The target is a DUF4219 domain-containing protein from Daphnia.

Target sequence: MANQMIENHLKDVNHVPKFDGTNFREWSYELRLILQQLGLLGLVEARVGHTLPDEIRDNPDDPELITNAAQIDTWILRDVTCRNYIFATLTKPMKEGLYSCDTAAAMWTKLDSQYRLRAAENLHLLWQEFYDFSHQPGMLNFIMHN

Starting antibody Fv, with heavy (HC) and light (LC) chains each numbered sequentially: VH: QVQLQESGPGLVKPSETLSLTCTVSGGSISSSSSVWGWIRQPPGKGLEWIGSIYTDGTTFYNPSLKSRVTISVDTSKNQFSLKMNSMTAADTAVYYCARLERQRGEDRPGRYSFAFAYWGQGTLVTVSS VL: QSALTQPPSVSGAPGQRVAISCTGSSANIFEGTAVHWYQQLPRTAPKLLIYGDKPGSSGVPDRFSGSQSGTSASLVITGLQPEDEADYFCQSIDAFLAALVFGTGTKVTVL

Predicted structure:
């Protein structure tokens, strides 16, 4: 019952704010919660044990047989699902440059490397502006007496 | 050329279990890229995927049918089979077996694609008292 | 929805162009998946006609073509022939259900 309710809710990604280049922290937080509930977060982050399985050919009577094809296809389906969630939560301009990515982990890494640092830099700039403002002549007296 | 032939009873009583077998000829059922499936079509209506099986026994089922469907493979007989419990008149249909082709092309390794490339002739199963 | 939506019927005169739409959702038609098309002649098994955007076999005439964009796909028949009168089904995979899904089917009538 709980899994069915979660699955039905999470198929509808309209609740996730679309990423428009300015809201990386909010978008990333919400999408990571969904992916974690689906057991897909490790795949997106390329965690150990969550990457594409290597092909196994361990039948000496048929050396062309890939004996783990079902495992590989299961992983590919999960990766396609992740890519769908990422794409469905992006505005159209943000999709540019991701069409060449073959995995969800590649899409995530590209967005994370480009926009997480930008968010941190914006916060640093806001603290610098506050520091500069608070050290103007007379402003400390105003803050202390109000 | 791979050829598929369905076999089994054409008439099943309500509440009983349907048992169908697909015999594969012109190729091995255990070939390295083969996925095998069952599809049905009620008379005058559309197609419904029932389920698929890999040669290692891994199965995928239509969620609406999963509770009463079992697909199995017998590589020694070059056959795979369908069991469907609790048959009703709504299950009257032509039942097809098929070979699925999955695409893992060099150009697009992440593109997920399954098609029903080879079909059996189909067998009509009627559910009637 | 567990099925892809197709118009129930389309028609055309010989030599005309007809198009069959296949409408899904982001769960079953998107960039990471391909849509396939099947032709079912009267009283026969379905036949793989279009495999993504390629012919399903060497016997498929050039007048059949498939495409997809967004959450939709299209089968186009140029130069419609009397032997093209059949039922046509699209098919994809639903990524959330891990399920193969067919379209509702379209009857093509040649006038």
């Amino acid at each position: 019952m709980a899994n069915q309710m979660i699955e039905n809710h999470l198929k509808d990604v309209n609740h996730v704010p679309k990423f428009d280049g300015t809201n990386f922290r909010e978008w990333s937080y919400e999408l990571r919660l969904i992916l974690q509930q689906l057991g897909l977060l490790g795949l997106v982050e390329a965690r150990v044990g969550h990457t594409l399985p290597d092909e196994i050919r361990d039948n000496p009577d048929d050396p062309e047989l890939i004996t783990n094809a079902a495992q590989i296809d299961t992983w590919i389906l999960r990766d396609v699902t992740c890519r769908n969630y990422i794409f469905a939560t992006l505005t159209k301009p943000m999709k540019e440059g991701l069409y060449s990515c073959d995995t969800a982990a590649a899409m995530w890494t590209k967005l994370d490397s480009q926009y997480r640092l930008r968010a941190a830099e914006n916060l640093h700039l806001l603290w610098q502006e506050f520091y500069d403002f608070s050290h103007q002549p007379g402003m400390l007296n105003f803050i202390m007496h109000n | 050329q791979v050829q598929l032939q369905e076999s089994g009873p054409g008439l099943v009583k309500p509440s009983e279990t349907l048992s169908l077998t697909c015999t594969v000829s012109g190729g091995s059922i255990s070939s390295s890229s083969s996925v095998w499936g069952w599809i049905r079509q009620p008379p005058g209506k559309g197609l419904e995927w029932i389920g698929s099986i890999y040669t290692d026994g891994t199965t995928f089922y239509n969620p609406s049918l999963k509770s009463r469907v079992t697909i199995s493979v017998d590589t020694s007989k070059n056959q795979f089979s369908l069991k469907m419990n609790s048959m009703t008149a709504a299950d009257t249909a032509v039942y097809y077996c098929a070979r699925l082709e999955r695409q893992r092309g060099e150009d697009r390794p992440g593109r997920y694609s399954f098609a029903f490339a080879y079909w059996g002739q189909g067998t009509l199963v009627t559910v009637s008292s | 929805q567990s099925a892809l939506t197709q118009p129930p019927s389309v028609s055309g005169a010989p030599g005309q162009r007809v198009a069959i739409s296949c409408t899904g959702s982001s769960a079953n038609i998107f960039e990471g998946t391909a849509v396939h098309w099947y032709q079912q002649l009267p009283r026969t098994a379905p036949k793989l006609l279009i495999y993504g955007d390629k012919p399903g076999s060497s016997g498929v005439p050039d007048r059949f073509s498939g495409s997809q964009s967004g959450t939709s796909a299209s089968l186009v028949i140029t130069g419609l022939q009397p032997e093209d009168e059949a039922d046509y089904f699209c098919q994809s995979i639903d990524a959330f259900l891990a399920a193969l899904v067919f379209g509702t089917g379209t009857k093509v009538t040649v006038l």

All structures and outcomes here come from prediction, and none has been measured.

## Design 1: HC T58V

HC T58V, in CDR-H2, scores about level with the starting design, which remains the incumbent. Threonine and valine have similar branched shapes, and both rest against target A70, so the hydroxyl appears dispensable. New contacts from LC F30 to target R83 and F87 bring no net benefit.

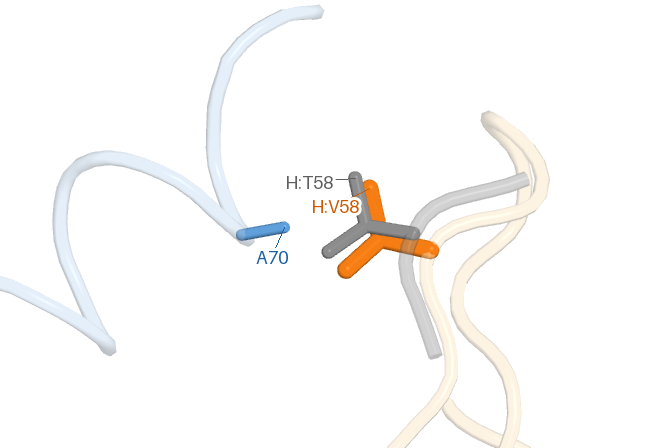
HC T58V beside target A70, with the old side chain gray, the new one orange and the target blue. Here and below, any dashes link polar atoms that lie close in one sampled model; only those that persist from model to model count as bonds in the text.

## Design 2: HC P109R

The calculation favors HC P109R, in CDR-H3, and this design becomes the incumbent. Proline lies against target D102, whereas arginine only grazes target R83 and D102. LC A95 gains contact with target L77, but three polar links disappear: the salt bridge from HC R104 to target E55, and backbone hydrogen bonds from HC G110 to target R83 and LC A95 to target T81. These contacts do not explain the gain. Removing proline's backbone constraint may help the loop settle.

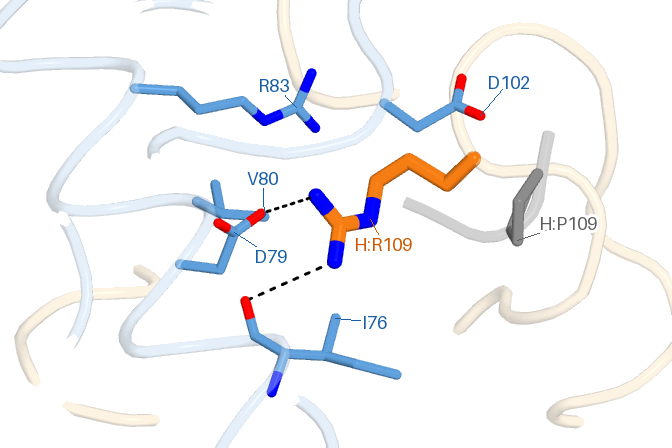
HC P109R with target I76, D79, V80, R83 and D102.

## Design 3: LC T33K

LC T33K, in CDR-L1, scores far below the incumbent. Threonine just brushes target V80, while lysine brings a positive charge close to target R83. The binder shifts, and both LC S26 and LC F30 lose their hold on target N84. Charge repulsion and the disturbed loop plausibly outweigh the contacts gained elsewhere.

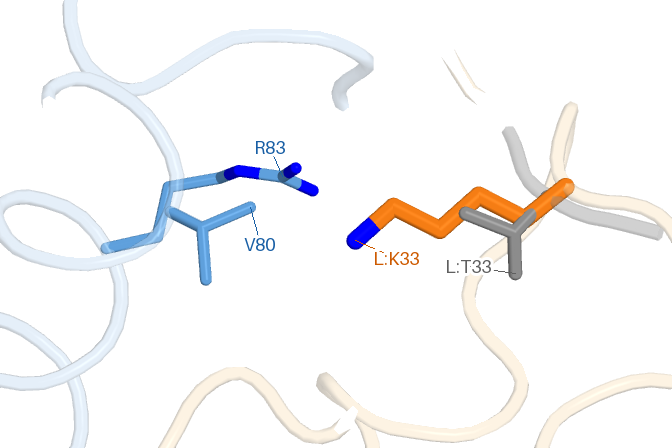
LC T33K with target V80 and R83, the old binder overlaid on the new pose.

## Design 4: LC F96L

The CDR-L3 substitution LC F96L is inferior by the score. Phenylalanine nestles among target I6, L10, L38 and T81, with a backbone hydrogen bond to the last. Leucine manages only a glancing contact with target H9, and LC A95 parts from target L77. Although still hydrophobic, leucine probably lacks the reach and broad face of the ring.

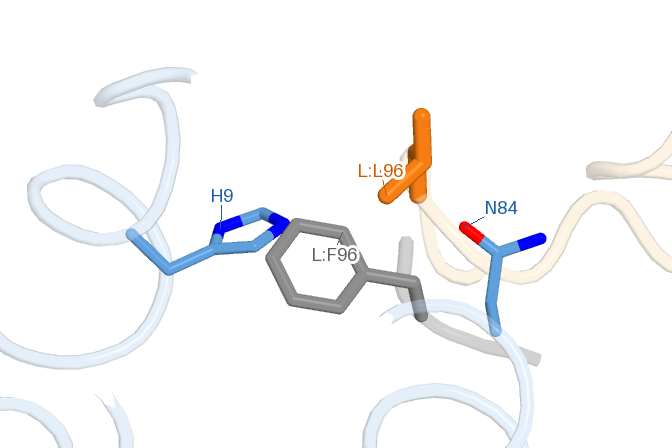
LC F96L with target H9 and N84, the old binder overlaid on the new pose.

## Design 5: HC F60L

HC F60L, in CDR-H2, is strongly disfavored by the calculation. Phenylalanine only skims target T74, and leucine makes no consistent contact. Elsewhere, LC A95 loses target L77 while HC S32 meets target E64. Such small changes do not account for so large a drop. The ring may support the antibody's own loops.

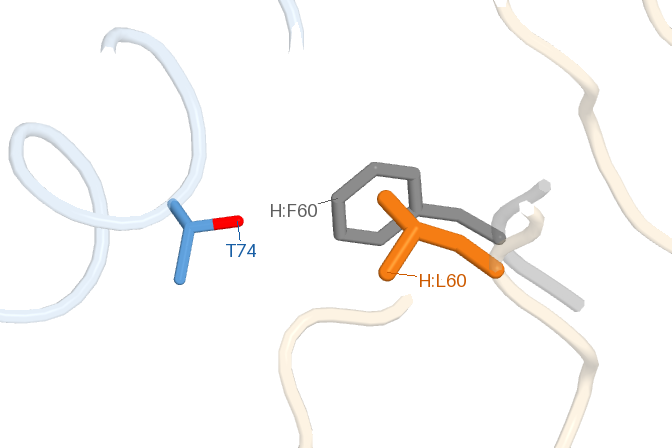
HC F60L beside target T74.

## Design 6: LC G32F

With LC G32F in CDR-L1, the design is superior by the score and becomes the incumbent, retaining HC P109R. Glycine hardly reaches target V80 and R83, whereas phenylalanine presses against target R83, F87 and M107. An aromatic ring suits this patch, which offers another ring, a methionine and the long side chain of an arginine. The binder repositions, bringing HC Y112 against target L77 and breaking the backbone hydrogen bond from LC S26 to target N84. The newly covered surface probably more than repays that loss.

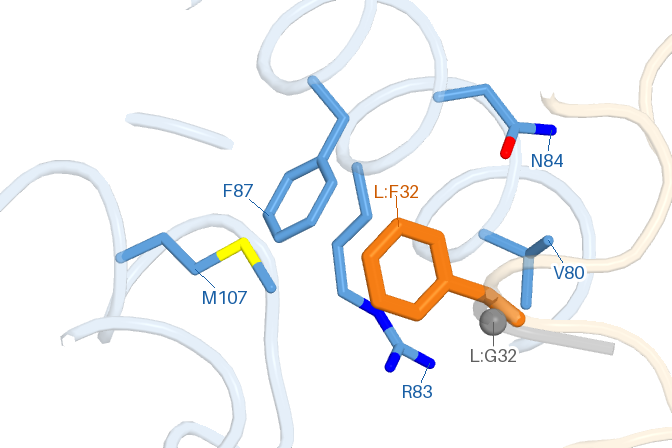
LC G32F with target V80, R83, N84, F87 and M107.

## Design 7: HC Y112W

HC Y112W, in CDR-H3, roughly ties with the incumbent and is not kept. Tyrosine hydrogen-bonds to target D73 and leans on target I76 and L77. Tryptophan keeps only the I76 contact, but in the adjusted pose LC F32 reaches target V80, which may compensate.

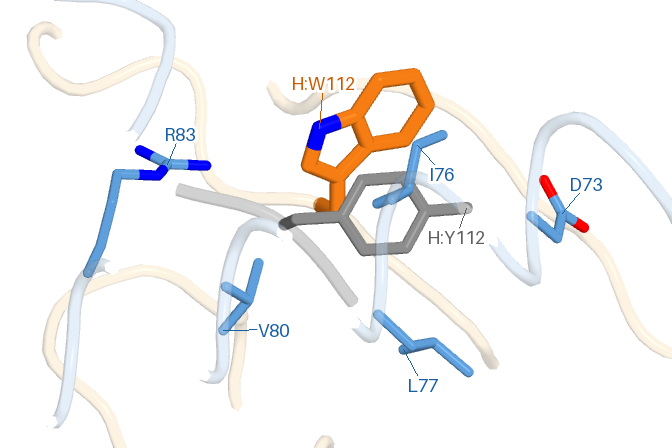
HC Y112W with target D73, I76, L77, V80 and R83.

## Design 8: HC S30I

The calculation has no clear preference on HC S30I, in CDR-H1, so serine stays. Either residue sits at the fringe of target D62 and L65, where added hydrophobic bulk seems to find little to cover. The binder moves, and LC F32 and LC L97 pick up target V80 and I6, respectively, without net gain.

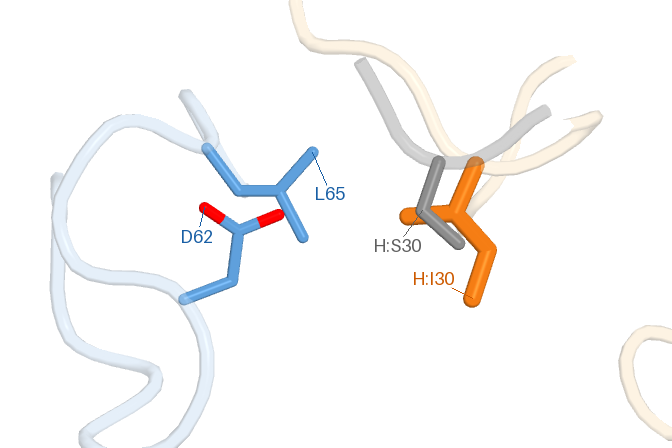
HC S30I near target D62 and L65.

## Design 9: HC Y112R

HC Y112R scores about the same as the incumbent and is set aside. Arginine gives up tyrosine's hydrogen bond to target D73 and contact with target L77, lying along target I76 and V80 in an altered pose. Its hydrocarbon stem may stand in for the ring. Its charge comes near target R83, showing that like charges do not always bring a net penalty.

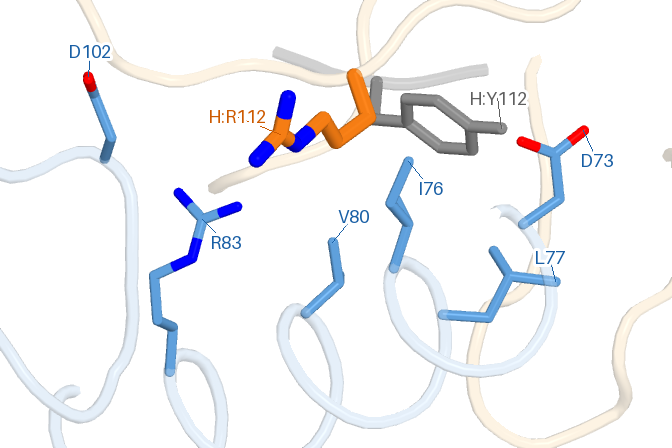
HC Y112R with target D73, I76, L77, V80, R83 and D102.

## Design 10: HC R102N

By the score, HC R102N in CDR-H3 is about neutral, and the incumbent stands. Arginine lies against target D73 and forms a salt bridge with it, while asparagine offers a hydrogen bond. As the binder resettles, HC Y112 gains target V80 and LC A95 gains target T81. A neutral donor, perhaps helped by these contacts, appears sufficient.

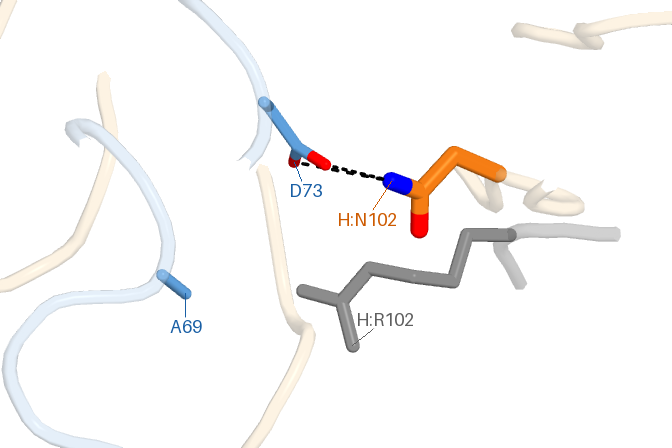
HC R102N with target A69 and D73.

## Design 11: LC L97T

LC L97T, in CDR-L3, is neither favored nor disfavored, and leucine is retained. Leucine rests on target M5, whereas the smaller, more polar threonine only brushes target N3. Either the lost contact is worth little, or a new one between HC R104 and target I76 offsets it.

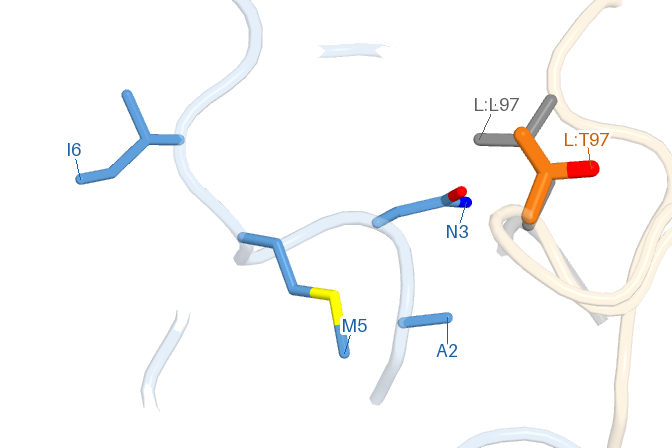
LC L97T with target A2, N3, M5 and I6.

## Design 12: HC R109D

Reversing the charge with HC R109D leaves the score about unchanged, so arginine stays. In the incumbent it lies against target Y99, while aspartate has no lasting contact. The pose changes, and HC R104 regains its salt bridge to target E55 and meets target I72 and I76. Since either charge serves, the earlier gain here may owe more to losing proline than to adding arginine.

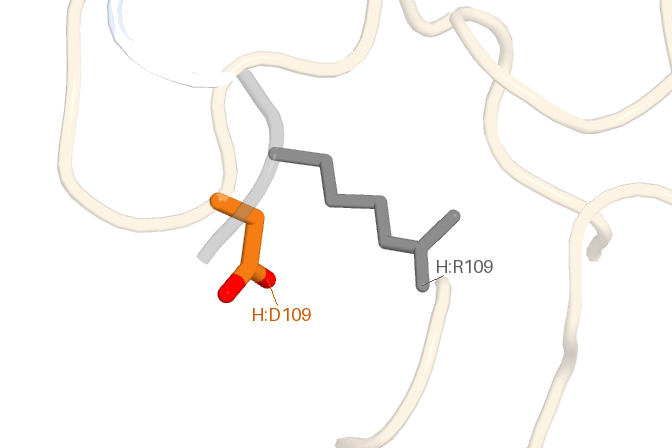
HC R109D, the old binder overlaid on the new pose, with no target residue near enough to draw.

## Design 13: HC R108K

HC R108K, in CDR-H3, scores on a par with the incumbent and is not adopted. Arginine's faint contact with target Y99 disappears with lysine, suggesting that this side chain contributes little directly. The binder shifts, adding contacts from HC R104 to target I76 and LC F32 to target V80.

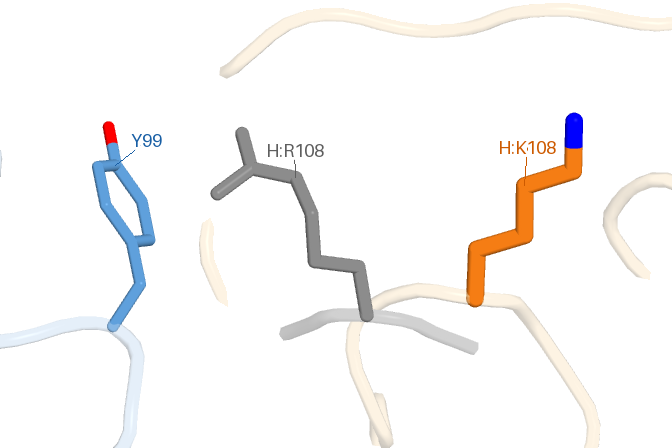
HC R108K near target Y99.

## Design 14: HC Y112L

The calculation rates HC Y112L about equal to the incumbent, which keeps its tyrosine. Leucine loses the hydrogen bond to target D73, but holds target I76 and L77 and adds target V80. Every residue tried here contacts target I76, so nonpolar contact may matter more than a ring or hydroxyl.

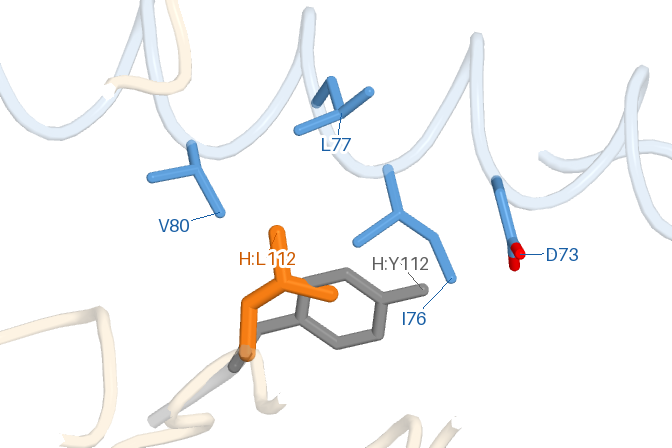
HC Y112L with target D73, I76, L77 and V80.

## Design 15: LC A95L

LC A95L, in CDR-L3, scores below the incumbent. Alanine fits against target L77 and V80, while leucine meets target V80 and N84. Its neighbor LC F96 gains target L10 but loses both its packing and its backbone hydrogen bond with target T81. The extra bulk probably displaces that ring, a cost that new HC contacts with target I76 and V80 do not recover.

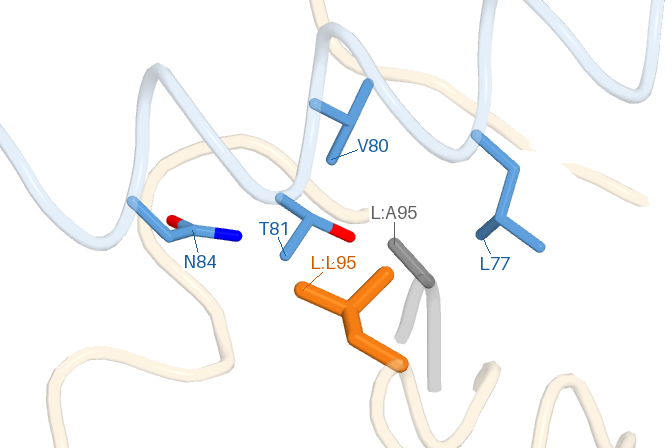
LC A95L with target L77, V80, T81 and N84.

## Design 16: HC S32F

HC S32F, in CDR-H1, makes little difference to the score and is not carried forward. The binder moves, exchanging serine's slight contact with target L65 for an equally slight one between phenylalanine and target D62. The ring apparently finds no surface to settle on.

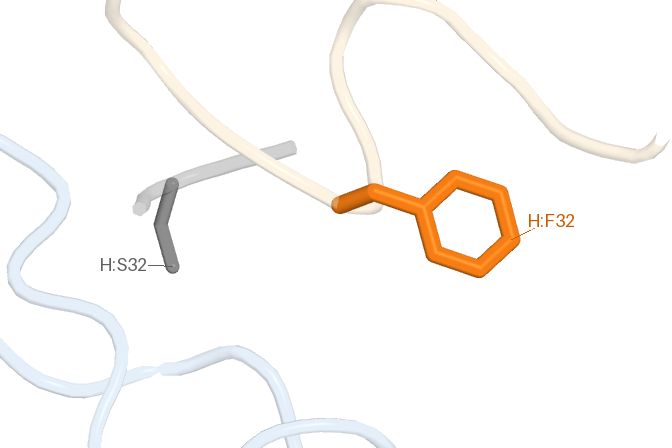
HC S32F, the old binder overlaid on the new pose, with no target residue near enough to draw.

## What the predictions favor

The best design combines HC P109R and LC G32F. It scores far above the start, and its interface is predicted with confidence.

Final sequence: VH: QVQLQESGPGLVKPSETLSLTCTVSGGSISSSSSVWGWIRQPPGKGLEWIGSIYTDGTTFYNPSLKSRVTISVDTSKNQFSLKMNSMTAADTAVYYCARLERQRGEDRRGRYSFAFAYWGQGTLVTVSS VL: QSALTQPPSVSGAPGQRVAISCTGSSANIFEFTAVHWYQQLPRTAPKLLIYGDKPGSSGVPDRFSGSQSGTSASLVITGLQPEDEADYFCQSIDAFLAALVFGTGTKVTVL

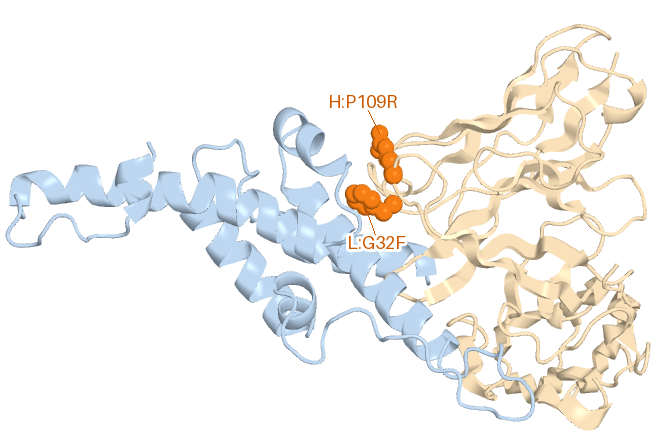
The final complex, with the target pale blue, the binder pale orange and the side chains from HC P109R and LC G32F as orange spheres.

The modelled interface follows the target's helical surface from A69 to F87. Target D73 is its polar center, surrounded by HC Y54, R102, Y112 and F114. Farther along, LC I93 and A95 cover target L77, LC F96 holds target T81, and LC E31 contacts target F87 and hydrogen-bonds to target Y99. HC Y54, HC F114, LC E31 and LC I93 are untested, so their importance is inferred from contacts alone.

The predictions favor an aromatic ring at LC 32 against target R83, F87 and M107, and phenylalanine at LC 96 beside a small residue at LC 95. They also favor keeping HC F60, despite its marginal contact, and replacing proline at HC 109, where either charge is tolerated. HC 102 accepts a charged or neutral hydrogen-bond donor, and HC 112 accepts varied side chains that reach target I76.

They disfavor lysine at LC 33 near target R83, leucine's bulk at LC 95, and leucine in place of the rings at HC 60 and LC 96. Larger hydrophobic residues at the peripheral HC 30 and HC 32 bring no predicted gain in binding.